Client: The target is a blue-light sensor of the FAD-using family, from Brachymonas denitrificans. What is the site like?

Consultant: It is a beta-sheet edge flanked by helices and loops, which a 74-residue minibinder meets with a strand and a helix. All structures and binding changes discussed here are computed predictions, not measurements.

Client: The target sequence is: MPLFELLYVSTLAPGHTASVVAPSLKVARERNQCQDVTGLLVFNGERFCQQLEGPRDQVLDIMRSIEQDERHCNIVMLLQRELPERRFADFRLGYATVSESDPLDGLEGRSADDCMRCFLQLEKALDLG

The starting binder is: MSEAERRYERVLRRYEELRAAYRRRLRELGLPEPPPFMVYFYDDPRLEELVDEIAQRMVELFELAREIRRERAQ

Backbone model:
């Protein structure tokens, strides 16, 4: 069965704070494990960006749950496509916090390949001081 | 030094302590260490506890850094 991946950006919903992140990660890693999904979640204090990969129906099922989560809004799908092998096979879920000036800004409007390249280069944007 | 800056320093120290414990546990288990800006969730109870606390500290540091920048821009 071919693997599938998606990448989206969204915004922390009004009325919520960054305190929602840690509990959300706990639920997400359990869900990913149950459905044979892996991926990476990035948060810059205002916006989320997440890559999910795995069996197509499972990835899409998780995405439907993400779209119904009231803690974020303004969800924009940056890419959805077949993937020949996992990018993040060694762990269930990765999490990073990035600065507000990092590459999460400006991902919209780029090609799918450019979006993924920028997303995978996040280590350059995580200088906290 | 502002209150936000003092809190940032306290949270940073806690984060560094947790990160050191996380690194030690990863070495014990033979698991790869993520880059400094990231945490990986593995299926190990001790790692899960550490990463849960690390993730919260990461978010706190980010929020405090934003607050400090706003204070300095005034």
């Amino acid at each position: 069965m071919p693997l599938f991946e998606l990448l989206y950006v969204s915004t922390l919903a009004p009325g919520h704070t960054a305190s929602v992140v840690a509990p959300s990660l706990k639920v997400a890693r359990e869900r990913n494990q149950c459905q044979d999904v892996t991926g990476l979640l990035v948060f810059n204090g205002e916006r989320f960006c997440q890559q999910l990969e795995g069996p197509r129906d499972q990835v899409l099922d998780i995405m439907r749950s993400i779209e119904q989560d009231e803690r974020h809004c303004n969800i924009v799908m940056l890419l959805q496509r077949e993937l020949p092998e996992r990018r993040f096979a060694d762990f269930r879920l990765g999490y990073a916090t990035v600065s507000e000036s990092d590459p999460l800004d400006g991902l919209e409007g780029r090609s799918a390949d450019d979006c993924m390249r920028c997303f995978l280069q996040l280590e350059k944007a995580l200088d906290l001081g | 030094m502002s209150e936000a800056e003092r809190r940032y320093e306290r949270v940073l120290r806690r984060y560094e302590e947790l990160r050191a414990a996380y690194r030690r546990r990863l070495r014990e288990l033979g698991l790869p260490e993520p880059p400094p800006f990231m945490v990986y969730f593995y299926d190990d109870p001790r790692l899960e506890e550490l990463v849960d606390e690390i993730a919260q500290r990461m978010v706190e540091l980010f929020e405090l850094a934003r607050e400090i920048r706003r204070e300095r821009a005034q």

The binder's helical Arg66 hydrogen-bonds to the backbone of target Gly45 and forms a salt bridge with Glu100. Does R66K leave binding better or worse?

Consultant: Neither; predicted binding looks about equal. Lysine only grazes those two residues, so arginine's contacts seem dispensable in this setting. The start remains the running best.

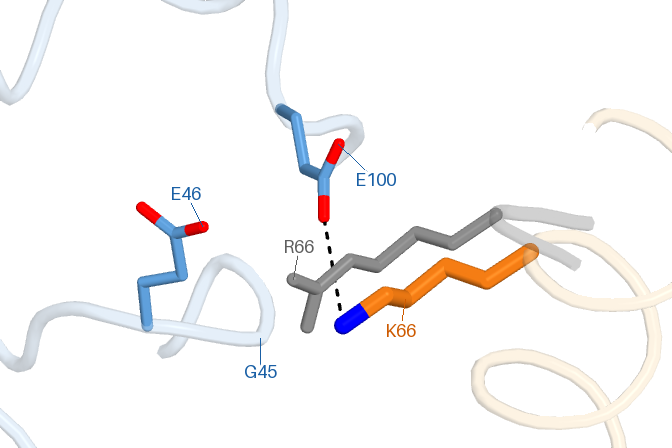
R66K beside target Gly45, Glu46 and Glu100, with the old side chain gray, the new one orange and target residues blue. In every panel, a dashed line is a polar contact in that particular model; the text follows the consensus of the predictions, so the two can differ.

Client: Ala55, on the same helix, only brushes target Leu25. What would you expect from A55L?

Consultant: Expect roughly unchanged binding. Leucine reaches target Ala22, Leu25 and Tyr95, but the helix loses contacts with Ala18, Val21 and Ser99. Gains and losses may cancel, and the replacement is not kept.

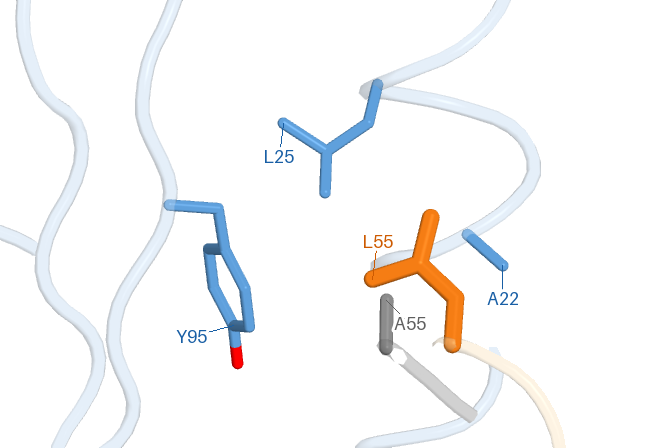
A55L with target Ala22, Leu25 and Tyr95.

Client: Tyr42, in the loop after the binder's strand, rests against target Phe91. Does the Y42K mutant hold on more tightly?

Consultant: Seemingly not; its predicted grip loosens sharply. No reliable bound arrangement emerges. A flexible, charged lysine probably cannot reproduce the contact between two aromatic rings.

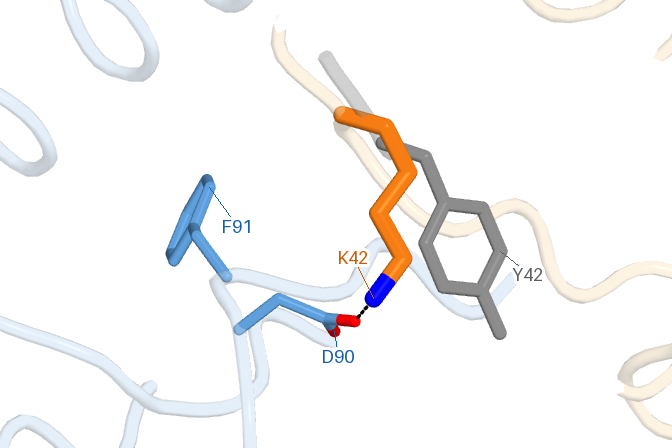
Y42K near target Asp90 and Phe91.

Client: The binder's loop residue Phe37 skims target Tyr95, Ala96 and Thr97. Its strand residue Phe41 lies against target Leu25, Arg29 and Leu93, and its helical Phe62 covers target Asn44, Gly45 and Thr97 through Glu100. Does F37D/F41L/F62R hold on as well as before?

Consultant: No, it is predicted to hold on less well, and its placement is uncertain. Removing three aromatic rings may cost packing, but no single replacement can be blamed.

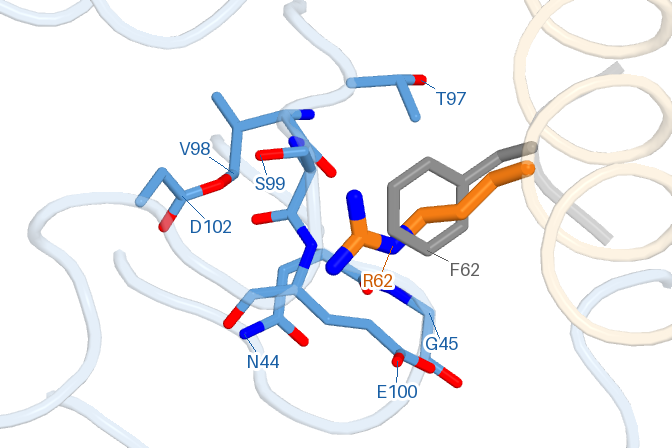
F62R, overlaid on the starting pose, with target Asn44, Gly45 and Thr97 through Glu100.

Client: Consider F62Q alone, replacing that ring over target Asn44, Gly45 and Thr97 through Glu100. Does it raise, lower or preserve binding?

Consultant: It raises predicted binding greatly, and this mutant becomes the running best. Gln62 hydrogen-bonds to the backbone of target Phe43, Gly45 and Val98 while staying against Asn44 and Thr97. An amide can both donate and accept hydrogen bonds, so it probably satisfies backbone groups that a phenyl ring could only cover. Elsewhere, binder Phe37 gains a backbone hydrogen bond with target Thr97.

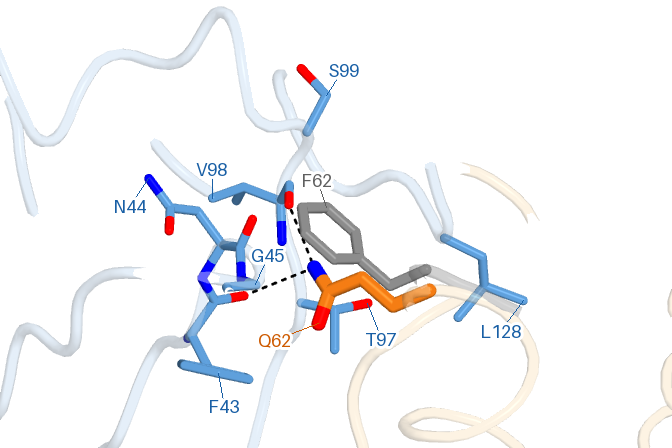
F62Q among target Phe43, Asn44, Gly45, Thr97 and Val98.

Client: Tyr40, on the binder's strand, leans on target Phe91. Describe how Y40K binds compared with the running best.

Consultant: It is predicted to bind more weakly. Lysine still touches Phe91, though presumably less snugly than a ring, and some of the binder's contacts with target Leu126 and Leu128 disappear. Tyrosine stays.

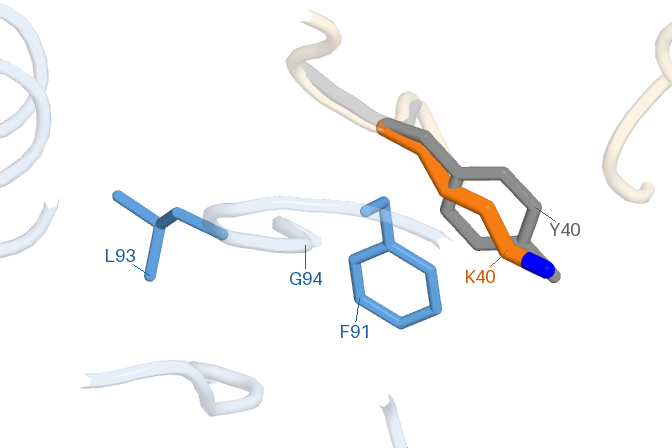
Y40K with target Phe91, Leu93 and Gly94.

Client: Binder Phe37 now pairs with the backbone of target Thr97 and touches Leu126, Asp127 and Leu128. On the binder's strand, Met38 meets target Leu40, Ala96 and Leu126; on its helix, Gln56 meets target Ala22. Is binding better or worse with F37N/M38V/Q56E?

Consultant: Better, by prediction, so all three join the running best. Asn37 keeps the pairing and adds a hydrogen bond to the backbone of Thr97. Val38 sits against target Ala96 and Glu123, while Glu56 still meets Ala22. The added bond and valine's preference for strands could both help, but their effects cannot be separated.

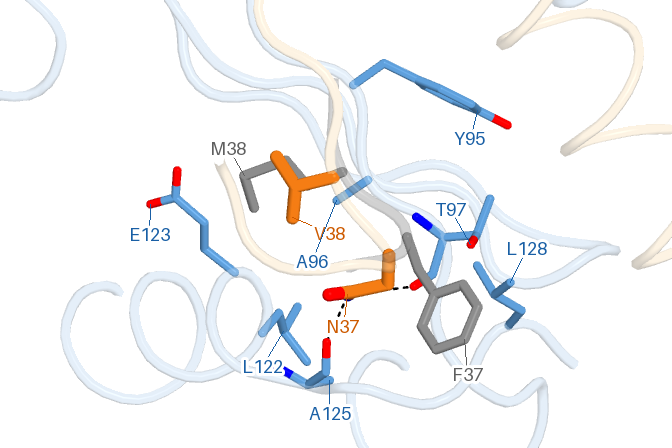
F37N and M38V near target Ala96, Thr97, Glu123 and Leu128.

Client: Binder Phe41 nestles among target Leu25, Arg29 and Leu93, and its backbone pairs with Arg92 and Leu93. What would you expect from F41Q?

Consultant: Expect much weaker binding, with no dependable pose. The amide that suits position 62 is likely too polar for this largely hydrophobic patch.

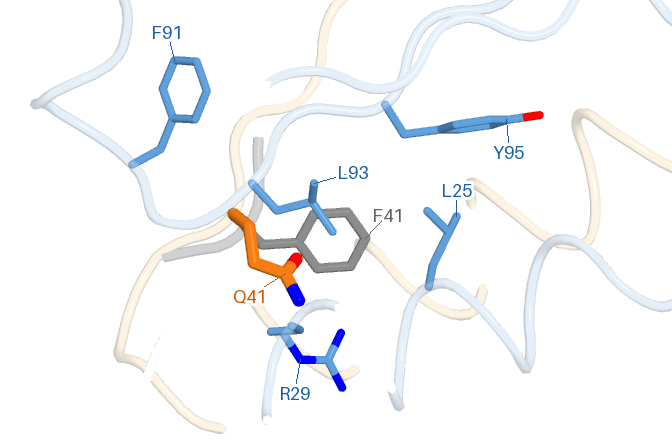
F41Q, overlaid on the running best's pose, with target Leu25, Arg29 and Leu93.

Client: Binder Tyr40 now touches target Phe91 and hydrogen-bonds to Glu123. The binder's loop residue Asp43 forms a salt bridge with target Arg92, and its Gln62 bonds to the backbone of target Val98. Does Y40K/D43K/Q62Y hold on more tightly?

Consultant: Seemingly not; the modelled grip is far looser, and the new contacts are unclear. Y40K already looked harmful alone. Lys43 may also repel Arg92, and Tyr62 gives up the amide, but each one's share is unknown.

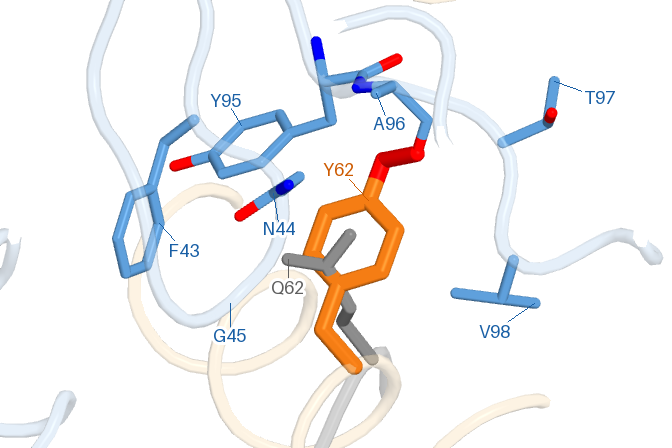
Q62Y beside target Phe43, Gly45, Thr97 and Val98.

Client: Y40A removes just the ring and hydroxyl that meet target Phe91 and Glu123. Does it hold on as well as before?

Consultant: No, it is predicted to hold on far less well and finds no convincing placement. Alanine is probably too short to reach both partners.

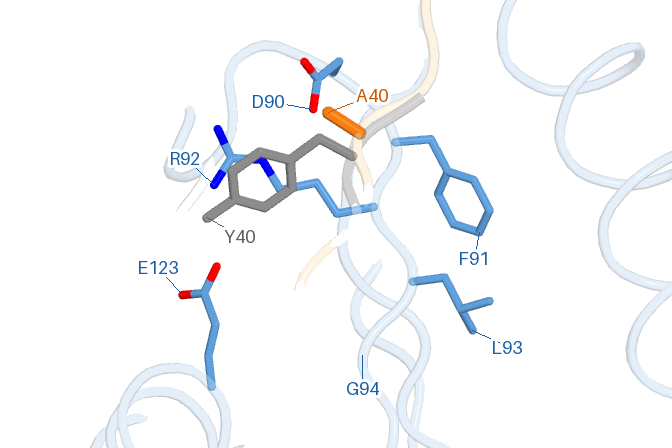
Y40A with target Phe91, Gly94 and Glu123.

Client: Val39, on the binder's strand, meets target Tyr95 through both packing and backbone pairing. Does V39R raise, lower or preserve binding?

Consultant: It lowers computed binding steeply. There is no trustworthy pose to inspect, but a long, charged side chain might crowd this spot and disrupt the paired strands.

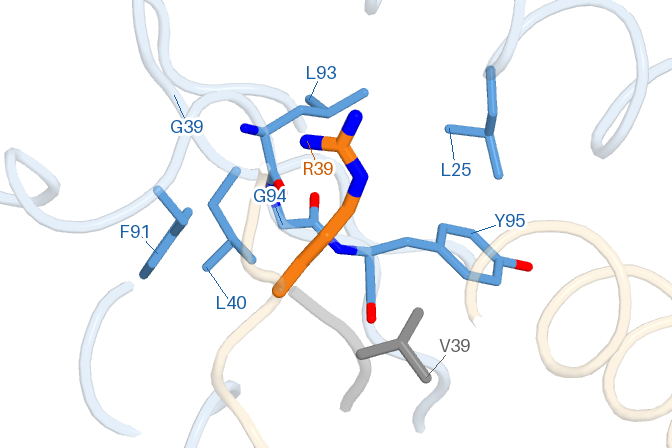
V39R, overlaid on the running best's pose, with target Leu25, Leu93 and Tyr95.

Client: Back at binder Tyr40, against target Phe91 and Glu123, how does Y40M compare with the running best?

Consultant: It is predicted to bind much more weakly, with its position unresolved. Methionine is sizeable and hydrophobic, which suggests that greasy bulk cannot stand in for a flat ring bearing a hydroxyl.

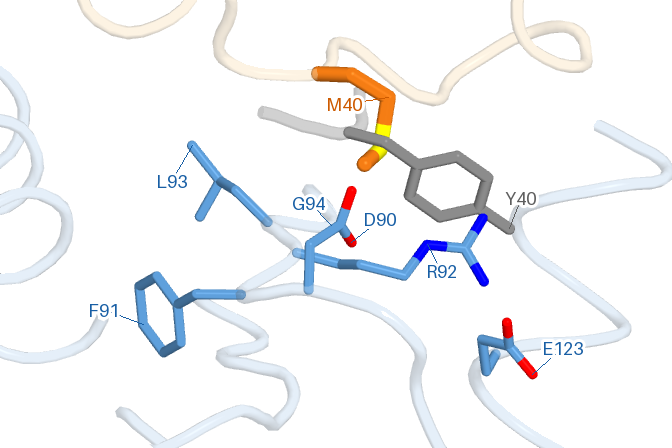
Y40M near target Phe91, Arg92 and Glu123.

Client: Tell me whether F41D, replacing the ring against target Leu25, Arg29 and Leu93, leaves binding better or worse.

Consultant: Far worse in the prediction, which yields no credible complex. Although Arg29 offers a positive charge nearby, aspartate likely sacrifices packing and is costly to bury beside the leucines.

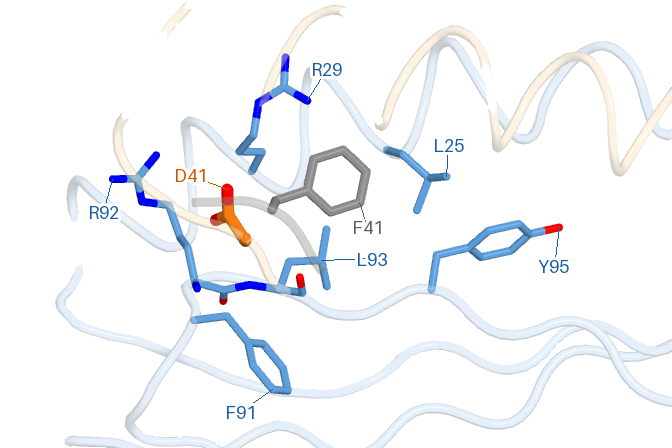
F41D, overlaid on the running best's pose, with target Leu25, Arg29 and Leu93.

Client: What would you expect from Y40V, again exchanging the tyrosine that contacts target Phe91 and Glu123?

Consultant: Expect much weaker binding, again without a settled pose. Valine favors strands, but that apparently does not make up for tyrosine's reach and hydrogen bond.

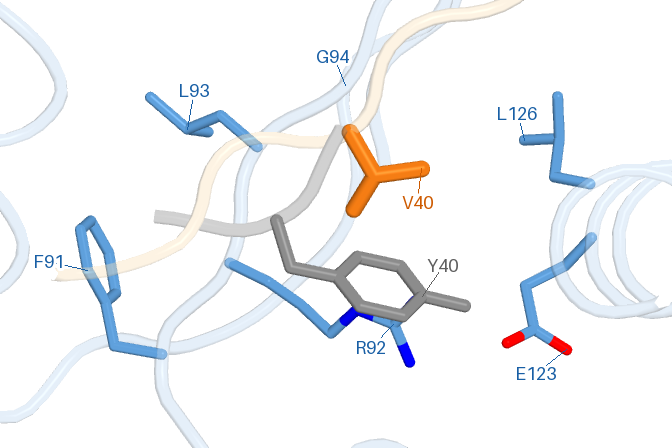
Y40V with target Phe91, Glu123 and Leu126.

Client: Binder Arg66 now forms salt bridges with target Glu46 and Glu100, besides bonding to the backbone of Gly45. Does R66T hold on more tightly?

Consultant: Seemingly not; its predicted grip loosens. Threonine scarcely reaches Glu100, and those bonds are gone. Since lysine is tolerated in the starting binder, length or positive charge may be what matters near these acidic loops.

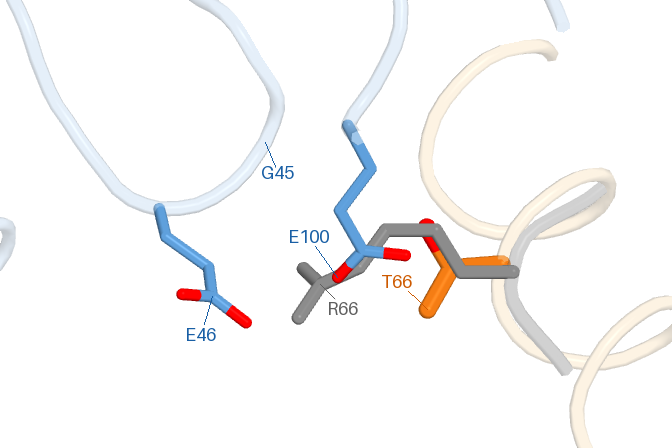
R66T beside target Gly45, Glu46 and Glu100.

Client: F41I changes the binder's ring amid target Leu25, Arg29 and Leu93 to a branched side chain. Does this mutant hold on as well as before?

Consultant: No, it is expected to hold on less well. Ile41 retains the backbone pairing and touches Arg29 and Leu93, but misses Leu25. Staying hydrophobic probably explains why it suffers less than glutamine or aspartate. The running best is unchanged.

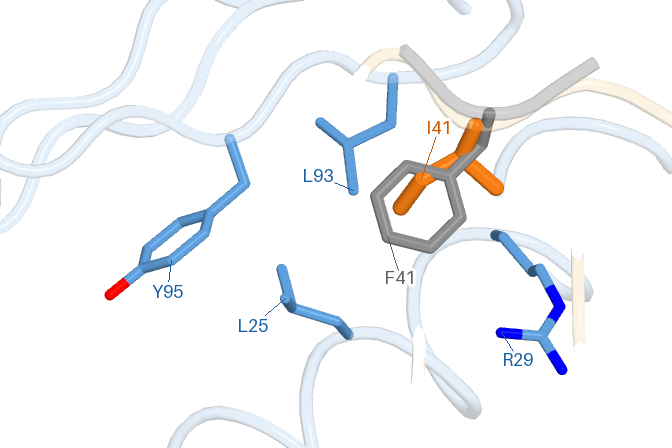
F41I among target Leu25, Arg29, Leu93 and Tyr95.

Client: Glu48, on the binder's helix, makes only glancing contact with target Arg29 in the running best. Does E48W raise, lower or preserve binding?

Consultant: It raises predicted binding and is carried forward. Trp48 lies against Arg29, and binder Asp43 gains a contact with target Gln33. The broad indole may offer arginine a packing surface and a cation–pi interaction, worth more than a poorly engaged opposite charge.

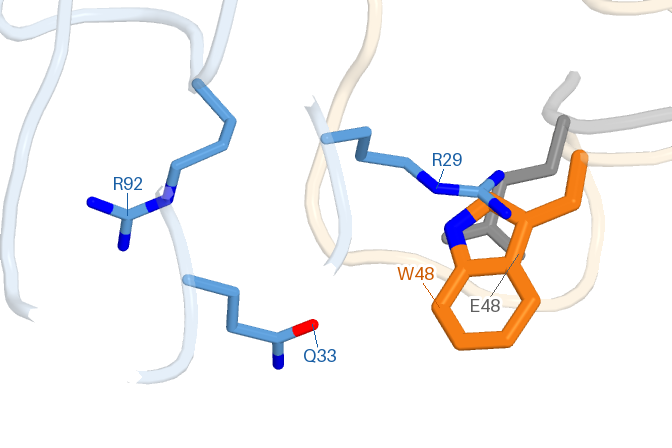
E48W with target Arg29, Gln33 and Arg92.

Client: Which design ranks best overall?

Consultant: The one carrying F37N/M38V/E48W/Q56E/F62Q. Its predicted binding is far better than the start's, and its interface is modelled with confidence.

Its sequence is: MSEAERRYERVLRRYEELRAAYRRRLRELGLPEPPPNVVYFYDDPRLWELVDEIAERMVELQELAREIRRERAQ

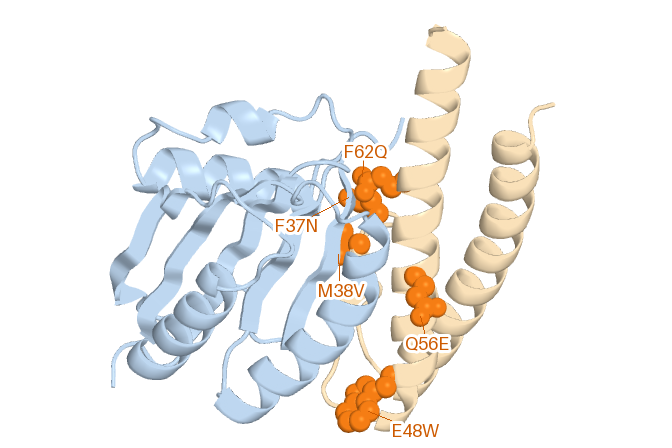
The whole final complex, with the target pale blue, the binder pale orange and side chains that differ from the start as orange spheres.

Client: What does this target want from a binder?

Consultant: The predictions favor backbone pairing along the target's sheet edge, from Arg92 to Thr97. On the binder, that stretch calls for compact Val39 against target Tyr95, Tyr40 reaching target Phe91 and Glu123, Phe41 filling the patch by target Leu25 and Leu93, and aromatic Tyr42 beside target Phe91. The binder's Asn37, Val38 and Glu56 are supported only as a group.

On the binder's helix, they favor tryptophan at 48 against target Arg29, an amide at 62 to bond with the target's backbone, and a long, positive side chain at 66 near target Glu46 and Glu100. Extra bulk at 55 brings no evident gain. They argue against placing charges at binder positions 39 through 42, giving up the rings at 40 through 42, or putting an aromatic ring at 62.